# Editing an antibody Fv against a LytTR domain protein

The binder covers a patch of helix, strand and loop on the HTH LytTR-type domain-containing protein of Ligilactobacillus equi. Here leucine and isoleucine side chains lie among polar residues and accessible backbone groups, beside the C-terminus of the chain shown.

Target sequence: MKIRFKKVSGMKIGDIFVEISAREYNQQVQKLEVKLQEPNDINIKVDGRVVKILLKELESVEVLGDYLKLYPQGLLFRGTLSQFLTRLPLNFIQVSRSTVINLNFLQKVEPALSGNKIAKLYSGQPVSISRRYWKDVRERILQ

Starting Fv: VH: EVQLVESGGGLVQPGGSLRLSCAASGFTYDLPVDHWVRQAPGKGLEWVAATNASIDGTTYADSVKGRFTISADTSKNTAYLQMNSLRAEDTAVYYCARKGLPPPGALYYWGQGTLVTVSS VL: DIQMTQSPSSLSASVGDRVTITCRASQSIKNGLAWYQQKPGKAPKLLIYSATSLQSGVPSRFSGSRSGTDFTLTISSLQPEDFATYYCQQYYSKPTFGQGTKVEIK

Backbone model:
Amino acid sequence: MKIRFKKVSGMKIGDIFVEISAREYNQQVQKLEVKLQEPNDINIKVDGRVVKILLKELESVEVLGDYLKLYPQGLLFRGTLSQFLTRLPLNFIQVSRSTVINLNFLQKVEPALSGNKIAKLYSGQPVSISRRYWKDVRERILQ
Amino acid sequence: EVQLVESGGGLVQPGGSLRLSCAASGFTYDLPVDHWVRQAPGKGLEWVAATNASIDGTTYADSVKGRFTISADTSKNTAYLQMNSLRAEDTAVYYCARKGLPPPGALYYWGQGTLVTVSS
Amino acid sequence: DIQMTQSPSSLSASVGDRVTITCRASQSIKNGLAWYQQKPGKAPKLLIYSATSLQSGVPSRFSGSRSGTDFTLTISSLQPEDFATYYCQQYYSKPTFGQGTKVEIK
Repeated sequence: MKIRFKKVSGMKIGDIFVEISAREYNQQVQKLEVKLQEPNDINIKVDGRVVKILLKELESVEVLGDYLKLYPQGLLFRGTLSQFLTRLPLNFIQVSRSTVINLNFLQKVEPALSGNKIAKLYSGQPVSISRRYWKDVRERILQ
Repeated sequence: EVQLVESGGGLVQPGGSLRLSCAASGFTYDLPVDHWVRQAPGKGLEWVAATNASIDGTTYADSVKGRFTISADTSKNTAYLQMNSLRAEDTAVYYCARKGLPPPGALYYWGQGTLVTVSS
Repeated sequence: DIQMTQSPSSLSASVGDRVTITCRASQSIKNGLAWYQQKPGKAPKLLIYSATSLQSGVPSRFSGSRSGTDFTLTISSLQPEDFATYYCQQYYSKPTFGQGTKVEIK
């Protein structure tokens, strides 16, 4: 497989077009398409607009009424936490009824007075891990 | 440079005990997860145990539960595998391993392995 | 425990050949799958994580794919240094490995 870069000065900053040239559509082409579509991002609807979210930058998701709030982006979109989590890769885990965190941002876990645990994220944001979720969170950290 | 070095392997009789050590160096993150993976001669890989001392968490394969104890000393950056009631089928090369940074779930760092032989 | 069924157990191939190795999980593991390469007398080396992500420093001839619970490692053009044993491993739950696939020179 040959890869060539072509500078296209008229393209929107951040846009990349990938063209796959092959004699025929086969398993190799299909696999390359799947790899290029590897979930580095997801699309969500914000006020009727499609917004792309980079998963490596997504630290946490919090329920706010009928909405999910994304951190640090600050975006709100309508949905349920359980359905959204099914679209996220394995490093995202639910830590309470209302919160999902990205384990890639987890700095440490400390006890809380309530008997809950506190997840300290690299941003400095503390996030409560409820007792109900601790067993699953602990097992995922150990994986 | 990141390194994992196992020690403590050797020859032991069935029913005996042995303690393996895994000394780690060059790691700078706060949430290390230490794994042990073994490989019997001519056989495939078998995960054995994992620990994270920061969360006081341990987990074991069913084949070793109740006989092996994994631990870590964070001040020495060393993980241990205490193996009791050893059986012939525990004969293997034992590798220590750690996840990458941040923890992607896959074992990126591996030691060289230490041989444990359980034989009469 | 989640069983990983790896096939084939061995294969013979020539330099330049396209090699495909498959693992099937006994239940959904999302993208929680890694591929390792192991040469005799050496520790395993991580090739692919998250089912499809190429580890840094691994040649681009290695690729991983997922279709449901079926996972595939492909070597697009086999090189002399690729003759080794390959293992899949799930880390969605308590880790388990496939049985291994030995890739031999023909």

All structures and binding outcomes here are computed predictions, not measurements. Residues are numbered sequentially along each chain, not by an antibody scheme.

At the start, heavy-chain Leu31, Val33 and Ile55 between them cover target Leu106, Val109, Trp134, Arg138, Ile141 and Leu142. Heavy-chain His35 and Lys99 hydrogen-bond to the target's C-terminal backbone, while light-chain Tyr91 and Tyr92 rest against target Leu90.

## 1. Heavy-chain p.Pro103Leu and light-chain p.Asn31Asp

Heavy-chain Pro103, in CDR-H3, grazes target Leu103 and Asn104. Light-chain Asn31, in CDR-L1, hydrogen-bonds to the backbone of target Leu90. With both edits in place, the binder plausibly binds far better in the model, and this mutant becomes the parent sequence.

The pose shifts. Light-chain Asp31 keeps the hydrogen bond and adds packing against target Pro89, and light-chain Lys30 reaches target Leu90. The new leucine makes only light contact. Better seating on this target loop may explain the gain, but neither edit can be credited alone.

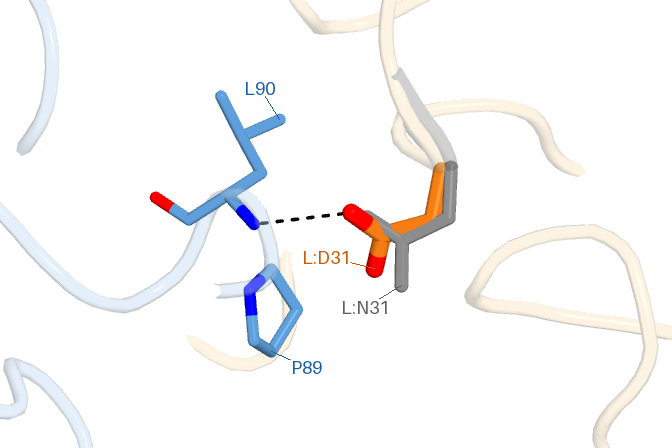
Light-chain p.Asn31Asp beside target Pro89 and Leu90, with the old binder laid onto the new pose, the old side chain gray, the new one orange and target residues blue. Dashes in these pictures mark polar contacts in a single prediction; the discussion ignores those that don't recur across predictions.

## 2. Heavy-chain p.Leu31Val

Leu31, in CDR-H1, lies against target Leu106. Adding this edit should make binding weaker, by prediction, so the parent sequence stands.

Valine only brushes target Gln107. Heavy-chain Val33 loses target Ile141, and light-chain Lys94 loses its backbone hydrogen bond to target Gln143. The shorter side chain probably cannot reach the hydrophobic patch.

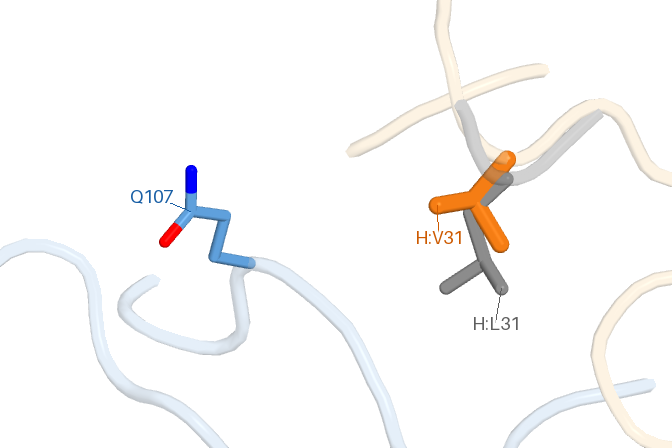
Heavy-chain p.Leu31Val near target Gln107, with the old binder laid onto the new pose.

## 3. Heavy-chain p.Leu101Ile

Leu101, in CDR-H3, has no persistent target contact. Flagging this edit: predicted binding is probably indistinguishable from that of the parent sequence, which is retained.

Isoleucine skims target Tyr122, while light-chain Lys30 and Lys94 lose their contacts with target Leu90 and Gln143, respectively. Exchanging similar hydrophobic residues at the rim seems to matter little.

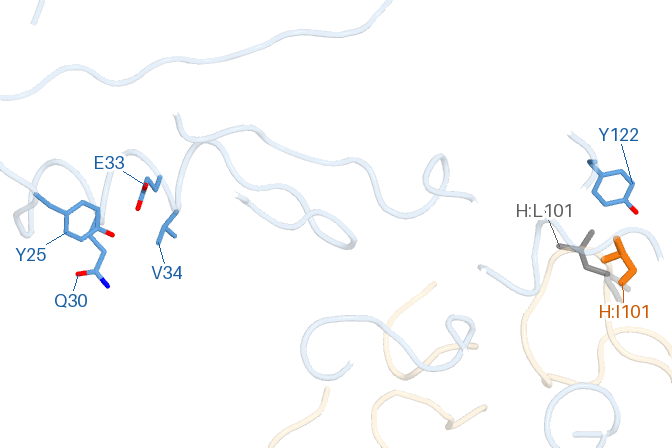
Heavy-chain p.Leu101Ile with target Tyr25, Gln30, Glu33, Val34 and Tyr122.

## 4. Heavy-chain p.Val33Tyr

Val33, in CDR-H1, nestles against target Ile141 and Leu142. Checked in silico, the edit looks like a large downgrade and is dropped.

Tyrosine retains only Ile141. Heavy-chain Leu31 leaves target Leu106, and light-chain Lys30 leaves target Leu90. The ring is probably too bulky for this spot and displaces its neighbors.

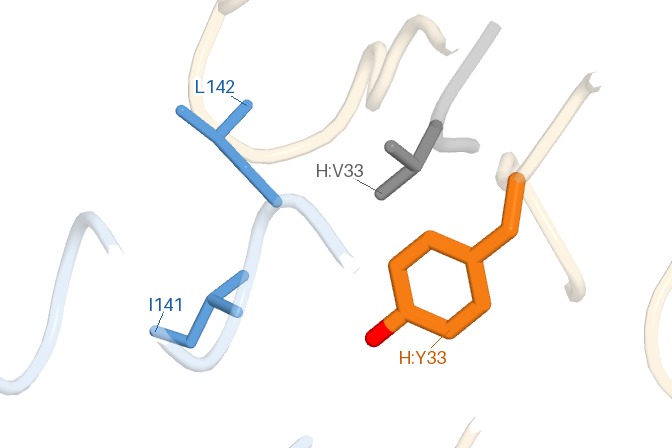
Heavy-chain p.Val33Tyr with target Ile141 and Leu142.

## 5. Heavy-chain p.Thr28Arg and light-chain p.Ser93Thr

Thr28, in CDR-H1, makes no lasting contact, and Ser93, in CDR-L3, just reaches target Gln143. The binder with both edits is predicted to underperform the parent sequence, so neither is kept.

Arginine grazes target Tyr25, and threonine stays marginal at Gln143. Heavy-chain Asp30 gains packing against target Gln107, while light-chain Lys30 loses target Leu90. These small exchanges do not reveal which edit is costly.

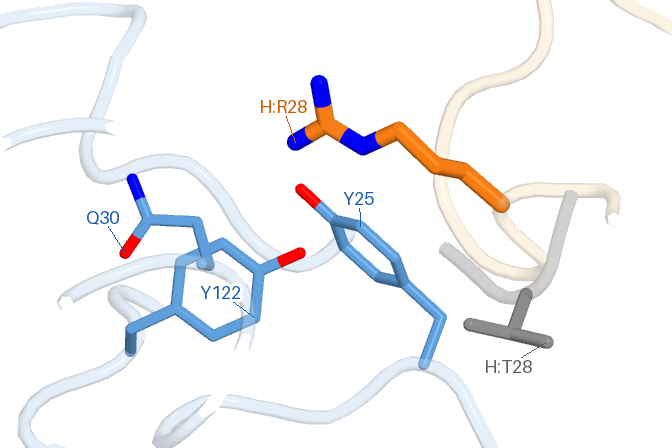
Heavy-chain p.Thr28Arg near target Tyr25, Gln30 and Tyr122, with the old binder laid onto the new pose.

## 6. Heavy-chain p.Asp30Tyr

Asp30, in CDR-H1, lightly contacts target Gln107 and Lys108. With this edit in place, the modelled binder plausibly binds worse, and aspartate stays.

Tyrosine finds no stable partner. Heavy-chain Phe27 and Thr28 engage target Glu24 and Tyr25, but heavy-chain Val33 loses target Ile141 and heavy-chain Lys99 loses its hydrogen bond to the target Gln143 backbone. The loop appears to gain peripheral contacts at the expense of central ones.

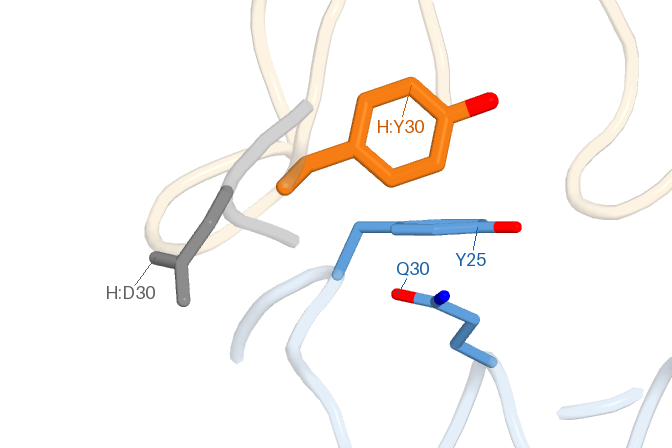
Heavy-chain p.Asp30Tyr near target Tyr25 and Gln30, with the old binder laid onto the new pose.

## 7. Heavy-chain p.Gly100Leu

Gly100, in CDR-H3, has no regular partner on the target. Adding leucine here is expected to weaken binding, so the edit is set aside.

Leucine brushes target Tyr25, Glu33 and Gln37. Heavy-chain Asp30 engages target Gln107 and heavy-chain Pro104 meets target Leu103, while light-chain Lys30 loses target Leu90. The contacts do not explain the decline; the loop may need glycine's flexibility.

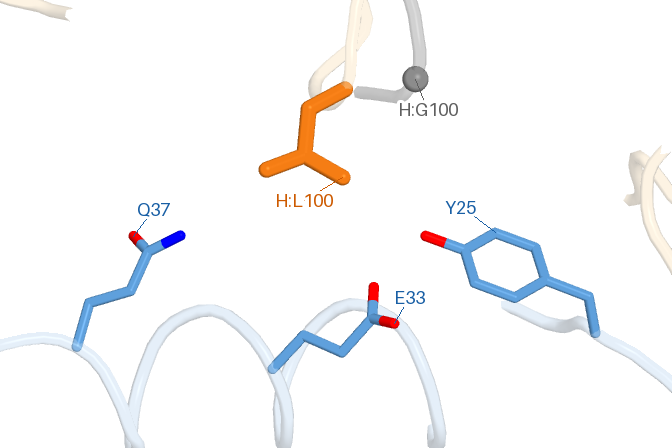
Heavy-chain p.Gly100Leu with target Tyr25, Glu33 and Gln37.

## 8. Heavy-chain p.Val33Trp

This edit replaces the CDR-H1 valine that sits against target Ile141 and Leu142. Flagging it as probably far looser than the parent sequence in the model; valine stays.

Like tyrosine, tryptophan holds Ile141 but gives up Leu142, and heavy-chain Leu31 again loses target Leu106. Together, the two aromatic mutants suggest a space sized for a small side chain.

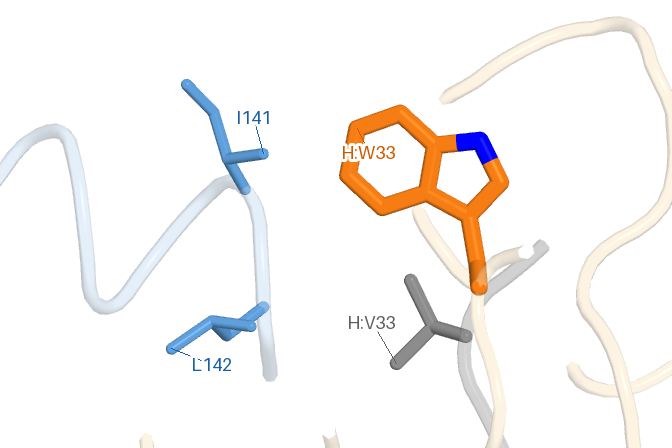
Heavy-chain p.Val33Trp with target Ile141 and Leu142.

## 9. Heavy-chain p.Tyr29Ile

Tyr29, in CDR-H1, does not consistently meet the target. Checked in silico, the edit looks like a wash and is not carried forward.

Isoleucine settles against target Tyr25, and heavy-chain Asp30 against target Gln107. This extra packing at the edge apparently adds little.

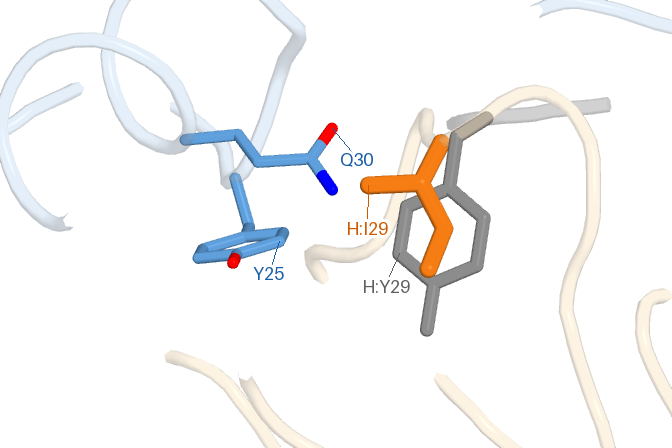
Heavy-chain p.Tyr29Ile with target Tyr25 and Gln30.

## 10. Heavy-chain p.Asn52Ser

Asn52, in CDR-H2, makes glancing contact with target Leu142. The binder with this edit is predicted to outbind the parent sequence and takes its place.

Serine touches Leu142 just as lightly. Heavy-chain Asp30 gains a hydrogen bond to target Gln107, while light-chain Lys94 loses its bond to target Gln143. A smaller residue may let neighboring loops settle, though its own contacts offer no explanation.

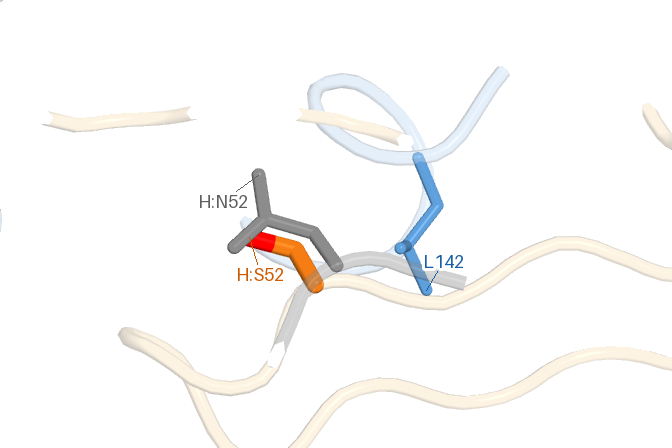
Heavy-chain p.Asn52Ser beside target Leu142.

## 11. Heavy-chain p.Gly105Glu and light-chain p.Gln55Phe

Gly105, in CDR-H3, skims target Gln143, and Gln55, in CDR-L2, skims target Glu33. With both edits in place, computed binding is plausibly about the same, and the parent sequence stands.

Glutamate just reaches target Asn104, and phenylalanine has no lasting contact. Heavy-chain Asp30 adds packing against target Gln107, and the heavy-chain Leu103 backbone bonds to target Asn104. Both edited positions seem peripheral, although opposing effects could cancel.

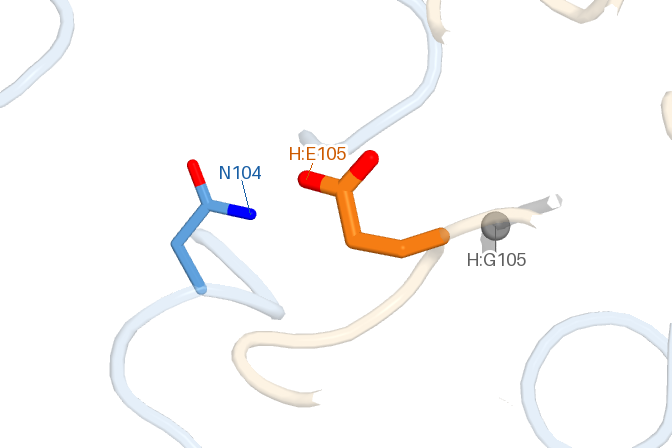
Heavy-chain p.Gly105Glu beside target Asn104.

## 12. Heavy-chain p.Tyr29Gln and p.Leu31Gly

In the current CDR-H1, Tyr29 grazes target Tyr122, and Leu31 rests on target Leu106 and Ile141. Adding both edits should make binding much weaker, by prediction, and they are discarded.

Glutamine hydrogen-bonds to target Gln30, but glycine has no stable contact. New hydrogen bonds form to target Val109 and Arg140, while heavy-chain Asp30 loses its bond to target Gln107 and light-chain Asp31 releases target Pro89 and Leu90. Losing leucine's hydrophobic reach is a likely cause, consistent with the valine mutant, though the edits are not separated.

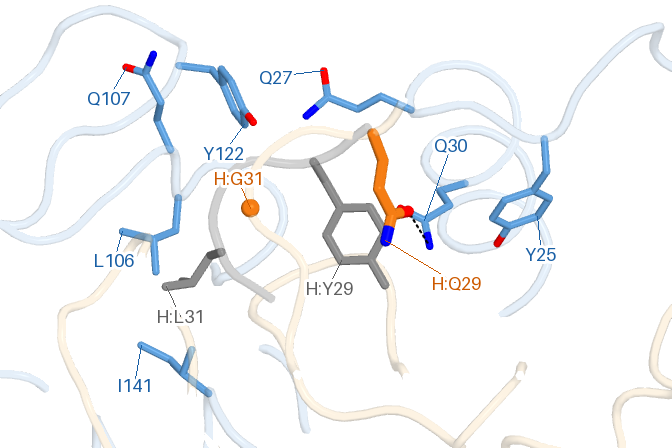
Heavy-chain p.Tyr29Gln and p.Leu31Gly with target residues including Gln30, Leu106, Tyr122 and Ile141.

## 13. Heavy-chain p.Pro102Thr and light-chain p.Tyr92Val

Pro102, in CDR-H3, lies against target Asn104, and Tyr92, in CDR-L3, against target Leu90. This mutant is predicted to underperform the parent sequence by a wide margin and is dropped.

Threonine only brushes target Gln30 and Asn104. Valine still meets target Leu90, but that residue loses its packing with light-chain Tyr91 and its hydrogen bond with light-chain Asp31. A less rigid CDR-H3, a smaller aromatic surface or both could be responsible.

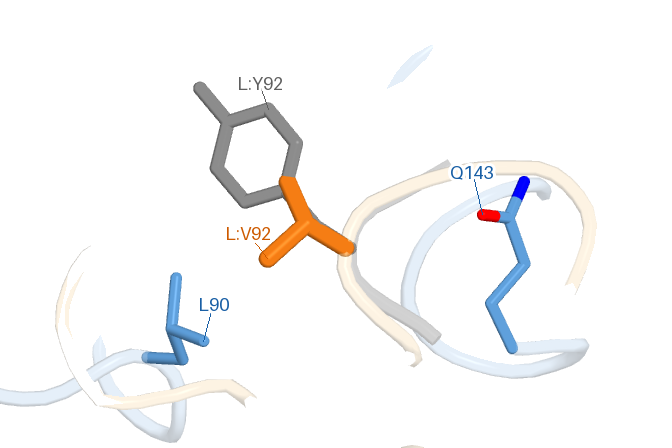
Light-chain p.Tyr92Val with target Leu90 and Gln143.

## 14. Heavy-chain p.Asp56Gly and p.Tyr108Ala

Asp56, in CDR-H2, lightly contacts target Arg138, while Tyr108, in CDR-H3, has no persistent contact. With both edits in place, the modelled binder plausibly binds better, and it becomes the parent sequence.

Glycine grazes target Arg138 and Leu142, and alanine stays unengaged. Heavy-chain Asp30 and His35 gain packing against target Gln107 and Gln143, respectively, and the heavy-chain Leu103 backbone bonds to target Asn104. Heavy-chain Ile55 loses target Leu142. Trimming side chains may help the loops seat, but each edit's share is unknown.

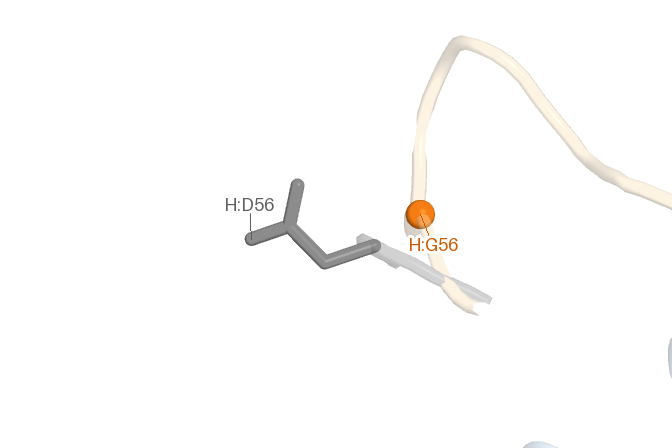
Heavy-chain p.Asp56Gly, with the old binder laid onto the new pose and no target residue close enough to draw.

## 15. Heavy-chain p.Leu31Ile and light-chain p.Asp31Asn

Heavy-chain Leu31 now covers target Leu106, Lys108 and Ile141. Light-chain Asp31 meets target Pro89 and bonds to the target Leu90 backbone. Flagging the pair as probably indistinguishable from the parent sequence in predicted binding; neither edit is kept.

Isoleucine covers target Leu106, Gln107 and Lys108, apparently preserving the reach that valine and glycine lack. Asparagine keeps the hydrogen bond but loses Pro89, which suggests that a negative charge is not essential there.

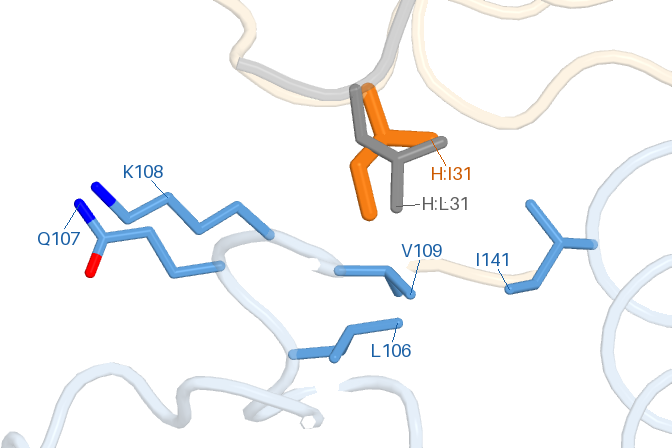
Heavy-chain p.Leu31Ile with target Leu106, Gln107, Lys108, Val109 and Ile141.

## 16. Heavy-chain p.Leu101Trp

Leu101, in CDR-H3, now just reaches target Tyr122. Checked in silico, the edit looks like a wash, and leucine stays.

Tryptophan both packs against Tyr122 and hydrogen-bonds to it. Heavy-chain Leu103 trades target Leu103 for Ile141, and packing against target Gln107 and Pro89 is reduced. Gains may offset losses, and as with isoleucine, the position seems tolerant.

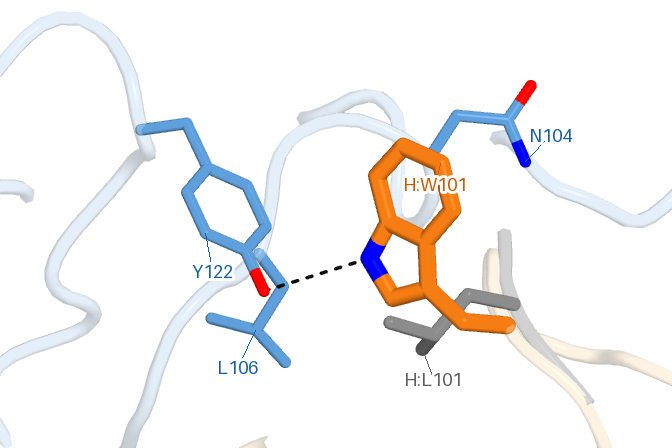
Heavy-chain p.Leu101Trp with target Asn104, Leu106 and Tyr122.

## 17. Heavy-chain p.Pro102Leu

Pro102, in CDR-H3, rests against target Asn104. The binder with this edit is computed to underperform the parent sequence, so proline stays.

Leucine keeps that contact, and others appear at target Arg140, Ile141 and Gln143. However, heavy-chain Asp30, His35 and Leu103 lose packing against target Gln107, Gln143 and Leu103, respectively. Proline's ring probably holds the loop in shape, which also fits the threonine-containing mutant.

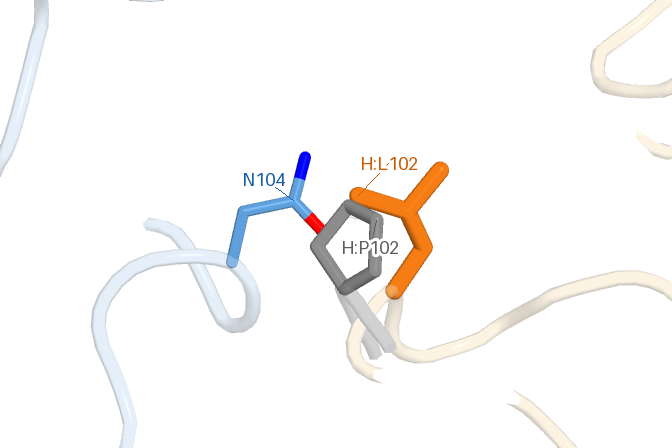
Heavy-chain p.Pro102Leu beside target Asn104.

## The final design and what the target favors

The best design is mutant 14, predicted to bind far better than the start and with a confidently modelled interface. It carries heavy-chain p.Asn52Ser, p.Asp56Gly, p.Pro103Leu and p.Tyr108Ala, plus light-chain p.Asn31Asp.

Final Fv: VH: EVQLVESGGGLVQPGGSLRLSCAASGFTYDLPVDHWVRQAPGKGLEWVAATSASIGGTTYADSVKGRFTISADTSKNTAYLQMNSLRAEDTAVYYCARKGLPLPGALAYWGQGTLVTVSS VL: DIQMTQSPSSLSASVGDRVTITCRASQSIKDGLAWYQQKPGKAPKLLIYSATSLQSGVPSRFSGSRSGTDFTLTISSLQPEDFATYYCQQYYSKPTFGQGTKVEIK

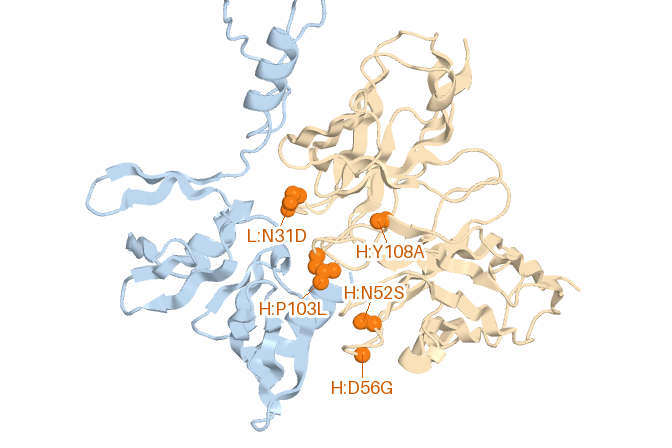
The whole final complex, with the target pale blue, the binder pale orange and side chains that differ from the start as orange spheres.

The predictions favor closely fitted aliphatic residues over the target's hydrophobic patch. On the heavy chain, that means leucine or probably isoleucine at position 31 for target Leu106, compact Val33 for target Ile141 and Leu142, and Ile55, never varied, for target Val109 and Trp134. Polar heavy-chain residues complete the fit: Asp30 bonds to target Gln107, and His35 and Lys99 to the C-terminal backbone.

In CDR-H3, the predictions favor keeping Gly100 and Pro102, with heavy-chain Leu103 and Pro104 lying against target Leu103. Around target Pro89 and Leu90, they favor light-chain Lys30, Tyr91 and Tyr92, plus a short hydrogen-bonding side chain at light-chain position 31. Small residues are preferred at heavy-chain position 52 and, as a pair, at 56 and 108.

The predictions argue against aromatics at heavy-chain positions 30 and 33, shortening heavy-chain Leu31, and replacing the residues that seem to shape CDR-H3. Extra rim contacts with target Tyr25 or Tyr122 bring no predicted gain in these mutants.